# Designing a nanobody against a bacterial DUF4143 domain-containing protein

Target sequence: MGHGILKALQPHLKPGASWEDFCLAQILSICGNRDAYFWGTHSGAELDLLLSHNGRRLGVEFKFTDRPATTKSMRVVQQDLMLDHLYVVHPGEHTFALDTAITAVTLQQLTAILLATN

Starting nanobody, numbered sequentially along the chain: QVQLVESGGGLVQAGGSLKVSCAASGRTSSILAMAWFRQAPGKEREFVSGIINPDATYYADSVKGRFTISRDNTKNTVSLQMDSLKPEDTAVYYCAAAKELSDGGFSESEFAYWGQGTQVTVSS

Modelled complex:
């Protein structure tokens, strides 16, 4: 991670609540916000949420499309942060694999996954 | 384009243990979830246990505490360790894989890929 900067996640109050703010609040209600971070690089790769959950380093991205796809930024984030898994939260109806360690996920399925017994 | 091969079935006495395994091959990067279903003679196929990648595990109530699902991250193999077996566990055990899931759990209809099954027989 020679190129990234970790920033402690702080609440953002924007005019008009966003879908991403709602999703973030739901996830943090399960995982807590003490171990939640935003991450970004000078080259522009960003991760909306980096967190630890049950001993796993997890990344979360929010994409407002029902057909998300992998991007170069996601692969940079995976490598630089050594993520165990990357979840791409989208407003669609289905959860599906995007790549070996990248899952497109509904918010409801992600919350179920985070609450599941491992 | 995913193929599933079960192994490890057999005959075991009640109270005993058995491990069944499922190896996935083909386009395994497209797999979201793998699960075990079972079908006893004259009964409908039922969910036993499942795993949503990478490691979220789920169990039917009838096997919780006795069965353990695990995944070998390097081999695309999912195993089901079955302990404290009962005659009621006698069934053909099927490995299944899904590329996508709707909210609400492990419906049989969401699994597009199926193995041929392996017989598990638990005698008194």

All structures and binding outcomes here are computed predictions, and none has been checked by experiment.

## Step 1: L32V/N53S/Y58Q/S102D

Predicted binding is weaker with L32V/N53S/Y58Q/S102D. The binder's Val32 still lies against target Thr95 and Phe96, Ser53 gains a hydrogen bond to target Tyr87, and Asp102 keeps one to target His94. Gln58, however, loses the tyrosine's contact with target Ala116, a plausible cost that this step does not isolate. The starting design remains the parent.

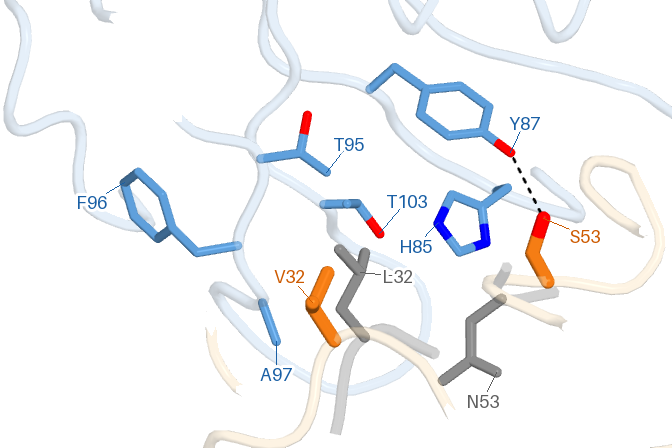
L32V and N53S near target His85, Tyr87 and Phe96, with old side chains gray, new ones orange and target residues blue. Dashes in these pictures mark polar contacts in a single prediction; only those that persist from model to model count as bonds in the text.

## Step 2: A56Y

A56Y ranks worse and is dropped. The binder's small Ala56 rests against target Ile113. Tyrosine keeps that contact and adds packing and a hydrogen bond with target Arg56, so the contacts do not explain the loss.

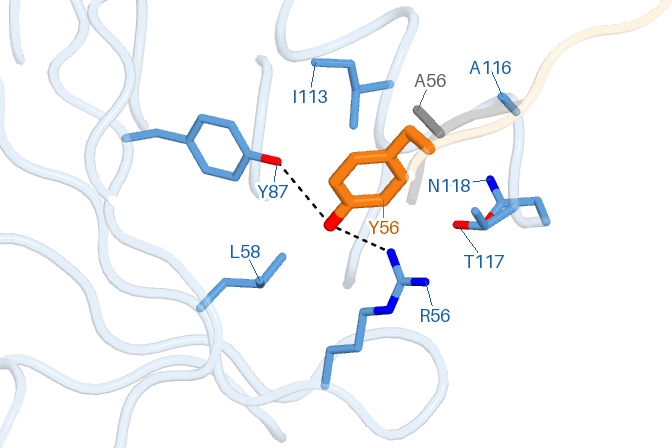
A56Y with target Arg56, Ile113 and Ala116.

## Step 3: D103G

With D103G, the modelled interaction gets much weaker. Asp103 in CDR3 hydrogen-bonds to target Thr106 and leans on Gln108, whereas glycine only grazes target Gln109. In this parent, nothing seems to make up for the lost anchor, so the aspartate stays.

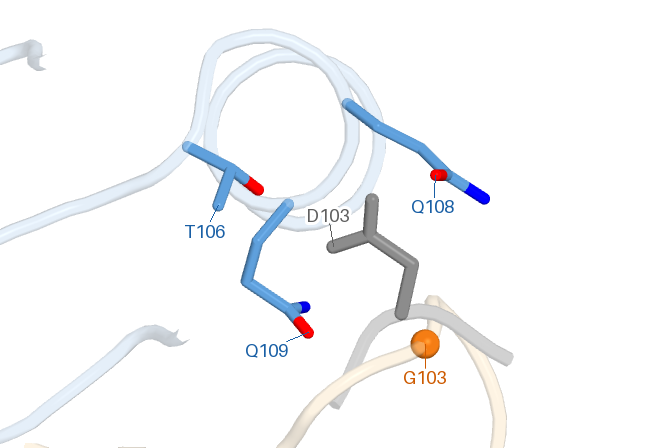
D103G beside target Thr106, Gln108 and Gln109.

## Step 4: L32I/Y58F/E100Q

L32I/Y58F/E100Q comes out ahead in the prediction and becomes the parent. Phe58 covers target Ala112, Ile113 and Ala116, where tyrosine reached only Ala116, suggesting that this nonpolar helix face suits a ring without a hydroxyl. Gln100 sheds a charge, staying against target His94 but leaving Phe96. Ile32 trades target Thr95 for Ala97 and Thr103, and the binder's Ile52 now meets target Gln109.

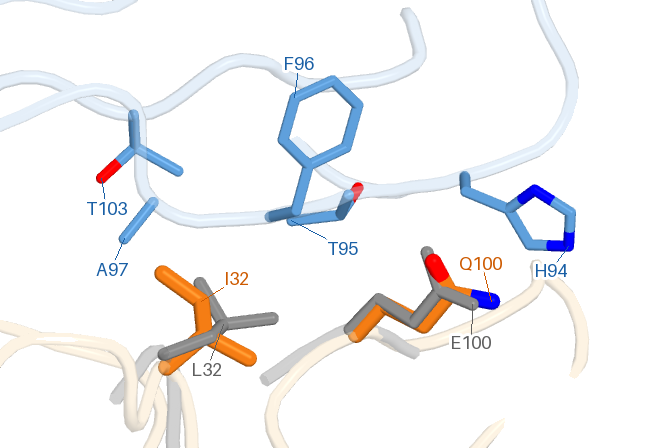
L32I and E100Q along target His94, Phe96, Ala97 and Thr103.

## Step 5: I32L

The reversion I32L is predicted to be beneficial and is carried forward. Leucine returns to target Thr95 and Phe96, giving up Ala97 and Thr103, so fit may matter more than reach. The previous gain must therefore come from Y58F, E100Q or both.

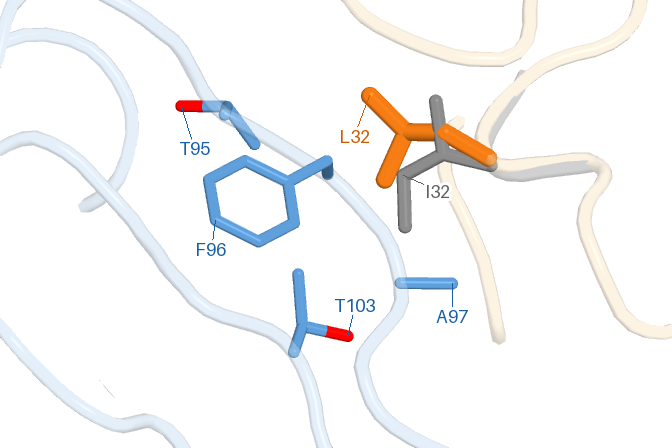
I32L against target Thr95, Phe96, Ala97 and Thr103.

## Step 6: F58Y/K99E/Q100E/G104D

F58Y/K99E/Q100E/G104D ranks far worse, leaving the parent unchanged. It undoes both retained mutations and introduces two further acidic residues, neither with a firm target contact. Tyr58 loses target Ala112, the binder's Ile52 leaves target Gln109, and Ser102 loses its hydrogen bond to target His94.

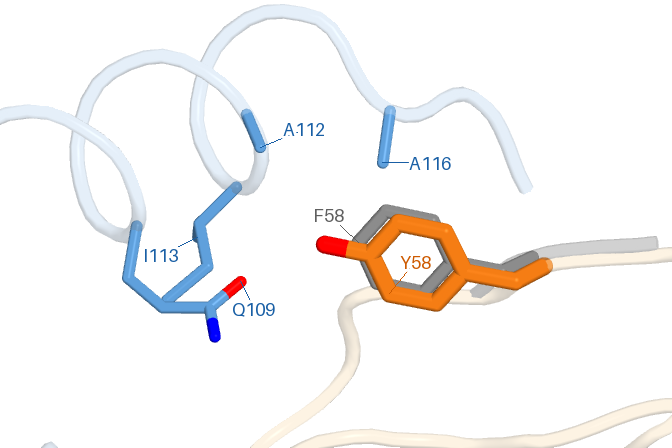
F58Y facing target Ala112, Ile113 and Ala116.

## Step 7: S30G/N53L/A56Y

Predicted binding is much weaker for S30G/N53L/A56Y, and the set is discarded. Tyr56 reaches target His53 and Arg56, and the Leu53 backbone hydrogen-bonds to target Tyr87, while position 30 stays peripheral. Meanwhile the binder's Leu32 loses target Phe96 and Ile52 loses target Gln109, as though new contacts displace existing ones.

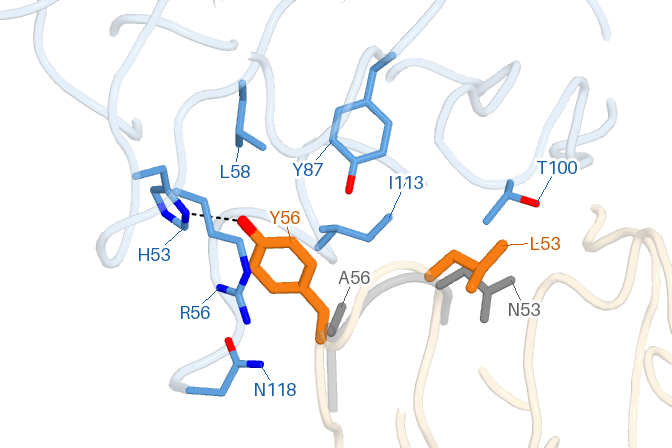
A56Y and N53L near target His53, Arg56, Tyr87 and Ile113.

## Step 8: S30D/D55E/F58L/D103E

S30D/D55E/F58L/D103E falls far behind in the prediction and is not kept. The model cannot place this variant reliably, so its contacts are unknown. It lengthens both Asp55, which forms a salt bridge with target Arg56, and Asp103, which bonds to target Thr106, and it removes the Phe58 ring. Any of these could matter.

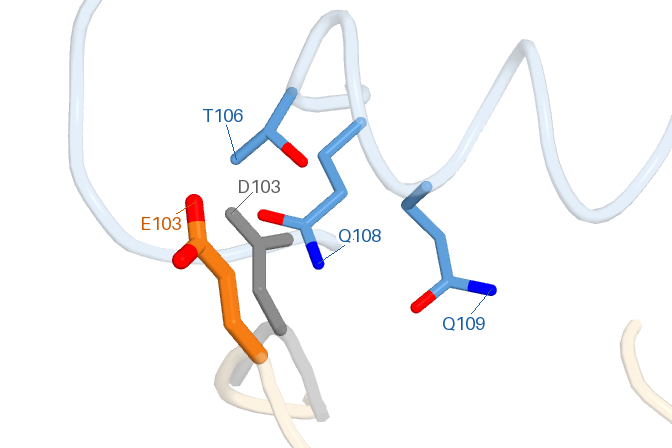
D103E with target Thr106, Gln108 and Gln109.

## Step 9: A56Y

On the current parent, A56Y alone is predicted to be strongly deleterious and is dropped again. The tyrosine engages target Arg56, Ile113 and Asn118, and the binder's Thr57 gains hydrogen bonds to Asn118. But Ile52 loses target Gln109 and Ile113, and Phe58 loses target Ala112. In this setting, the ring appears to cost CDR2 part of its hold on the helix.

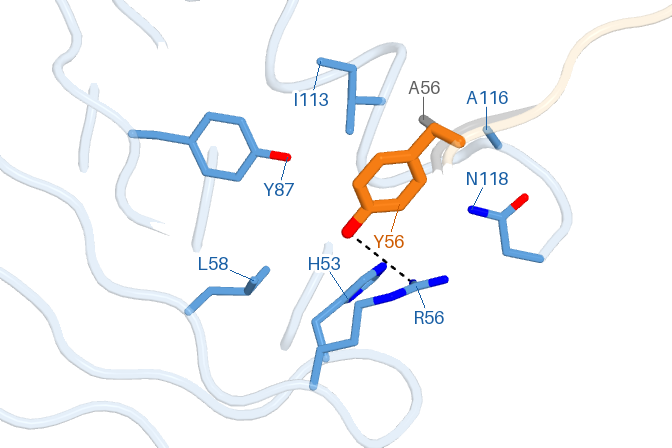
A56Y among target Arg56, Ile113 and Asn118.

## Step 10: L32S/D55T/F58W/S102M

L32S/D55T/F58W/S102M ranks much worse, so the parent stands. No dependable binding geometry emerges. Every mutation alters a contact residue: the leucine on target Phe96, the aspartate paired with Arg56, the ring on the helix and the serine bonded to His94. Their effects cannot be separated.

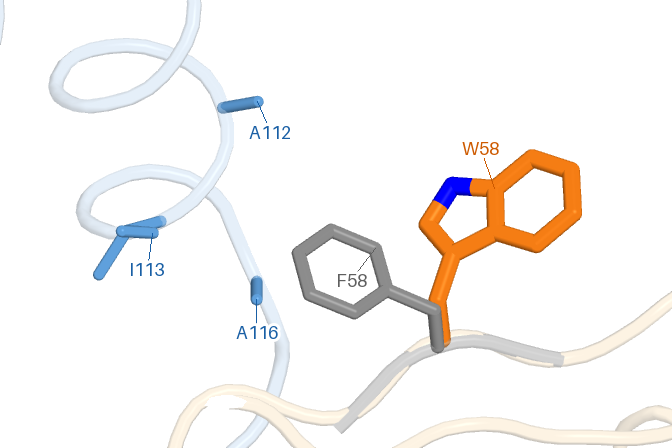
F58W laid onto the parent's pose, beside target Ala112, Ile113 and Ala116.

## Step 11: D55N/S102G/D103Q

The modelled interaction gets weaker with D55N/S102G/D103Q, which is set aside. Asn55 still touches target Arg56 but lacks the charge for a salt bridge. Gly102 has no hydroxyl to offer target His94, and Gln103 leaves target Thr106 and Gln108. Three polar links vanish together, probably explaining the decline.

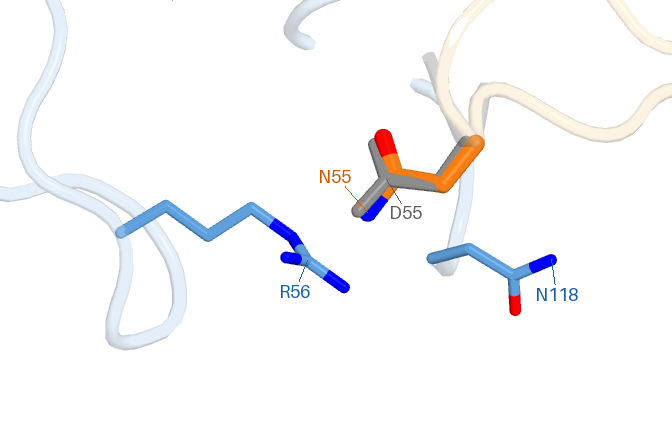
D55N next to target Arg56 and Asn118.

## Step 12: G105L

G105L comes out behind in the prediction, and glycine is retained. Neither residue makes a lasting target contact, so the interface offers no explanation. Leucine might restrict the shape of CDR3.

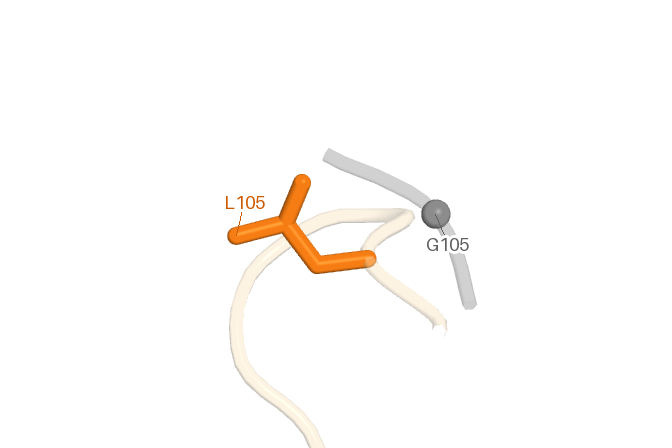
G105L, with no target residue close enough to draw.

## Step 13: N53L

N53L is predicted to be neutral and is not adopted. Asparagine only brushes target His85, Tyr87 and Thr103, and leucine only His85, so this side chain seems to contribute little. With step 9, this points to A56Y as the likelier cause of the loss in step 7.

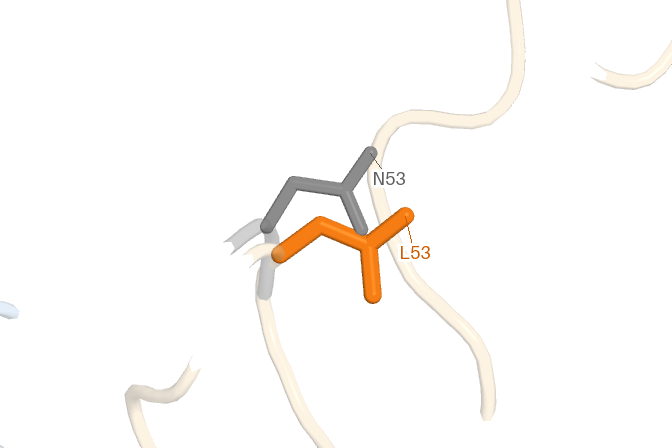
N53L, with no target residue near enough to show.

## Step 14: I31T/A56I/Y59V/D103K

For I31T/A56I/Y59V/D103K, predicted binding is far weaker, and the parent is kept. The variant's placement is too uncertain to read contacts from. Binder positions 31 and 59 had little or no contact, so the branched residue beside target Ile113 and the charge reversal near target Thr106 are the more obvious suspects.

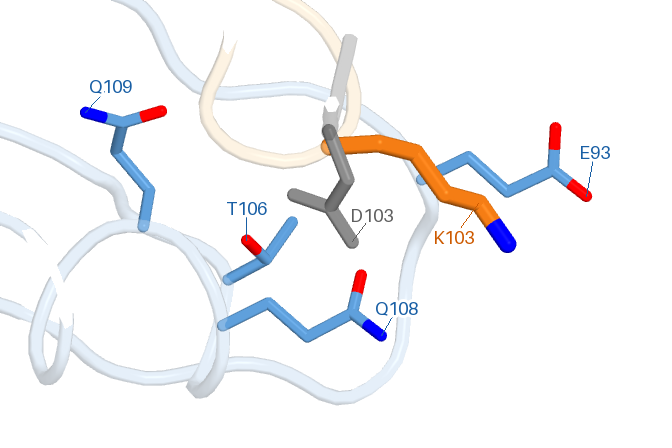
D103K near target Glu93, Thr106 and Gln108.

## Step 15: L32I/A56Y/K99S/D103G

L32I/A56Y/K99S/D103G ranks better and becomes the parent. Tyr56 hydrogen-bonds to target His53 and lies against His53, Arg56, Ile113 and Ala116. The binder's Asn53 backbone bonds to target Tyr87, and Thr57 to target Asn118. Ile32 spans target Thr95, Phe96 and Ala97, while Ser99 only skims them. Gly103 gives up target Thr106, and the contacts with target Gln109 and Ala112 made by Ile52 and Phe58 also go.

Three of these residues were each less favorable in single-mutation comparisons. Perhaps releasing the Asp103 anchor or shortening Lys99 lets the binder settle around Tyr56, but no variant isolates the cause.

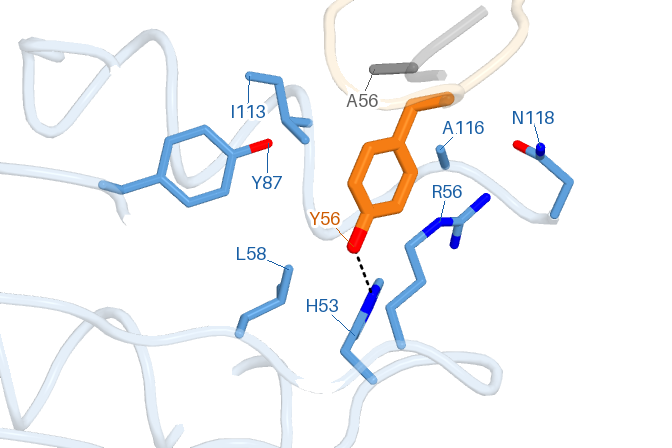
A56Y surrounded by target His53, Arg56, Ile113 and Ala116.

## Step 16: N53G/L101I/G104T

N53G/L101I/G104T is predicted to be highly deleterious and is discarded. The model finds no trustworthy arrangement for the complex. In the parent, the backbones of Asn53 and Leu101 bond to target Tyr87 and Thr95 respectively. Flexible glycine or beta-branched isoleucine could disturb those links, and threonine could stiffen CDR3.

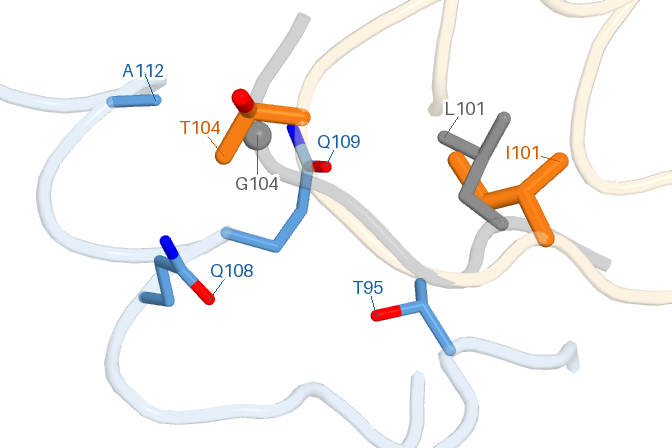
L101I and G104T near target Thr95, Gln108 and Ala112.

## Step 17: Y56A/Q100E/G104T

Y56A/Q100E/G104T ranks far worse and is not carried forward. Ala56 retains only target Ile113, and the binder's backbone bonds to target Tyr87 and Asn118 disappear. Glu100 still bonds to target His94, and Thr104 gains contact with target Gln108 and Ala112. The pattern suggests that Tyr56 now supports the surrounding CDR2 network, though it is not changed alone.

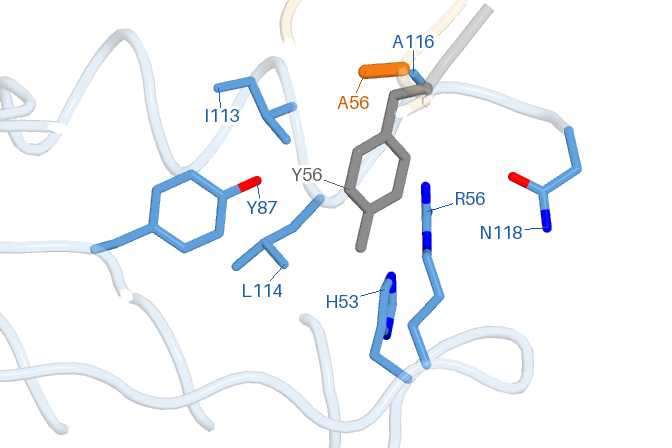
Y56A with target His53, Arg56, Ile113 and Asn118.

## Step 18: Q100E

Q100E by itself makes predicted binding weaker, so glutamine stays. Glutamate remains against target His94, but both position 100 and the binder's Ser102 lose their hydrogen bonds to it. A neutral amide can donate as well as accept hydrogen bonds, which may suit this loop better than a charge.

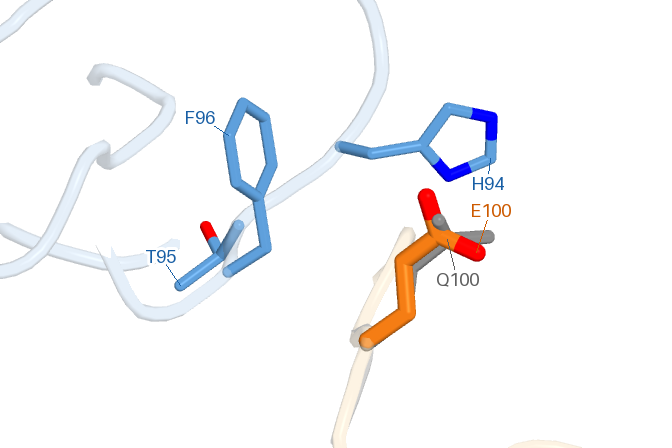
Q100E beside target His94, Thr95 and Phe96.

## The final design

The best design is the one from step 15, carrying L32I/A56Y/Y58F/K99S/E100Q/D103G. It ranks far better than the start, and its interface is predicted with confidence.

Final sequence: QVQLVESGGGLVQAGGSLKVSCAASGRTSSIIAMAWFRQAPGKEREFVSGIINPDYTFYADSVKGRFTISRDNTKNTVSLQMDSLKPEDTAVYYCAAASQLSGGGFSESEFAYWGQGTQVTVSS

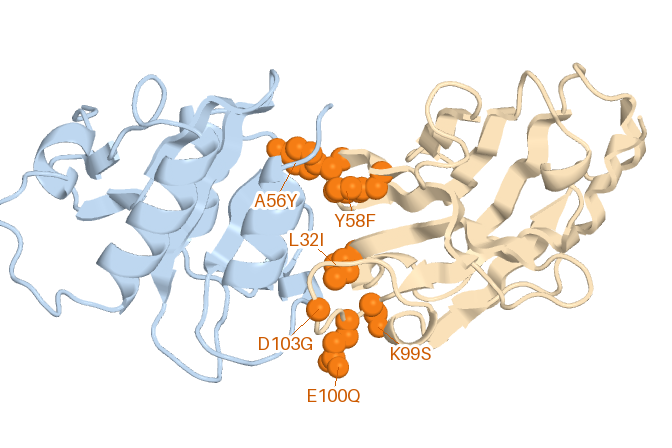
The whole final complex, with the target pale blue, the binder pale orange and side chains that differ from the start as orange spheres.

## What this target wants from a binder

At the target's His94 to Ala97 stretch, the predictions favor leucine or isoleucine at binder position 32, with neutral Gln100 and Ser102 bonding to His94. The Leu101 backbone pairs with target Thr95.

Around the target helix bearing Ile113 and Ala116, they favor nonpolar Ile52 and Phe58. Nearby, the binder's Asp55 pairs with target Arg56, Pro54 rests on His85, the Asn53 backbone bonds to Tyr87, and Thr57 bonds to Asn118.

Binder positions 56 and 103 depend on context. With Ala56, the predictions prefer Asp103 to glycine, while Tyr56 comes out ahead only alongside Ile32, Ser99 and Gly103. They argue against introducing Tyr56 or Gly103 alone, against glutamate at 100 or leucine at 105, and against removing several polar links at once.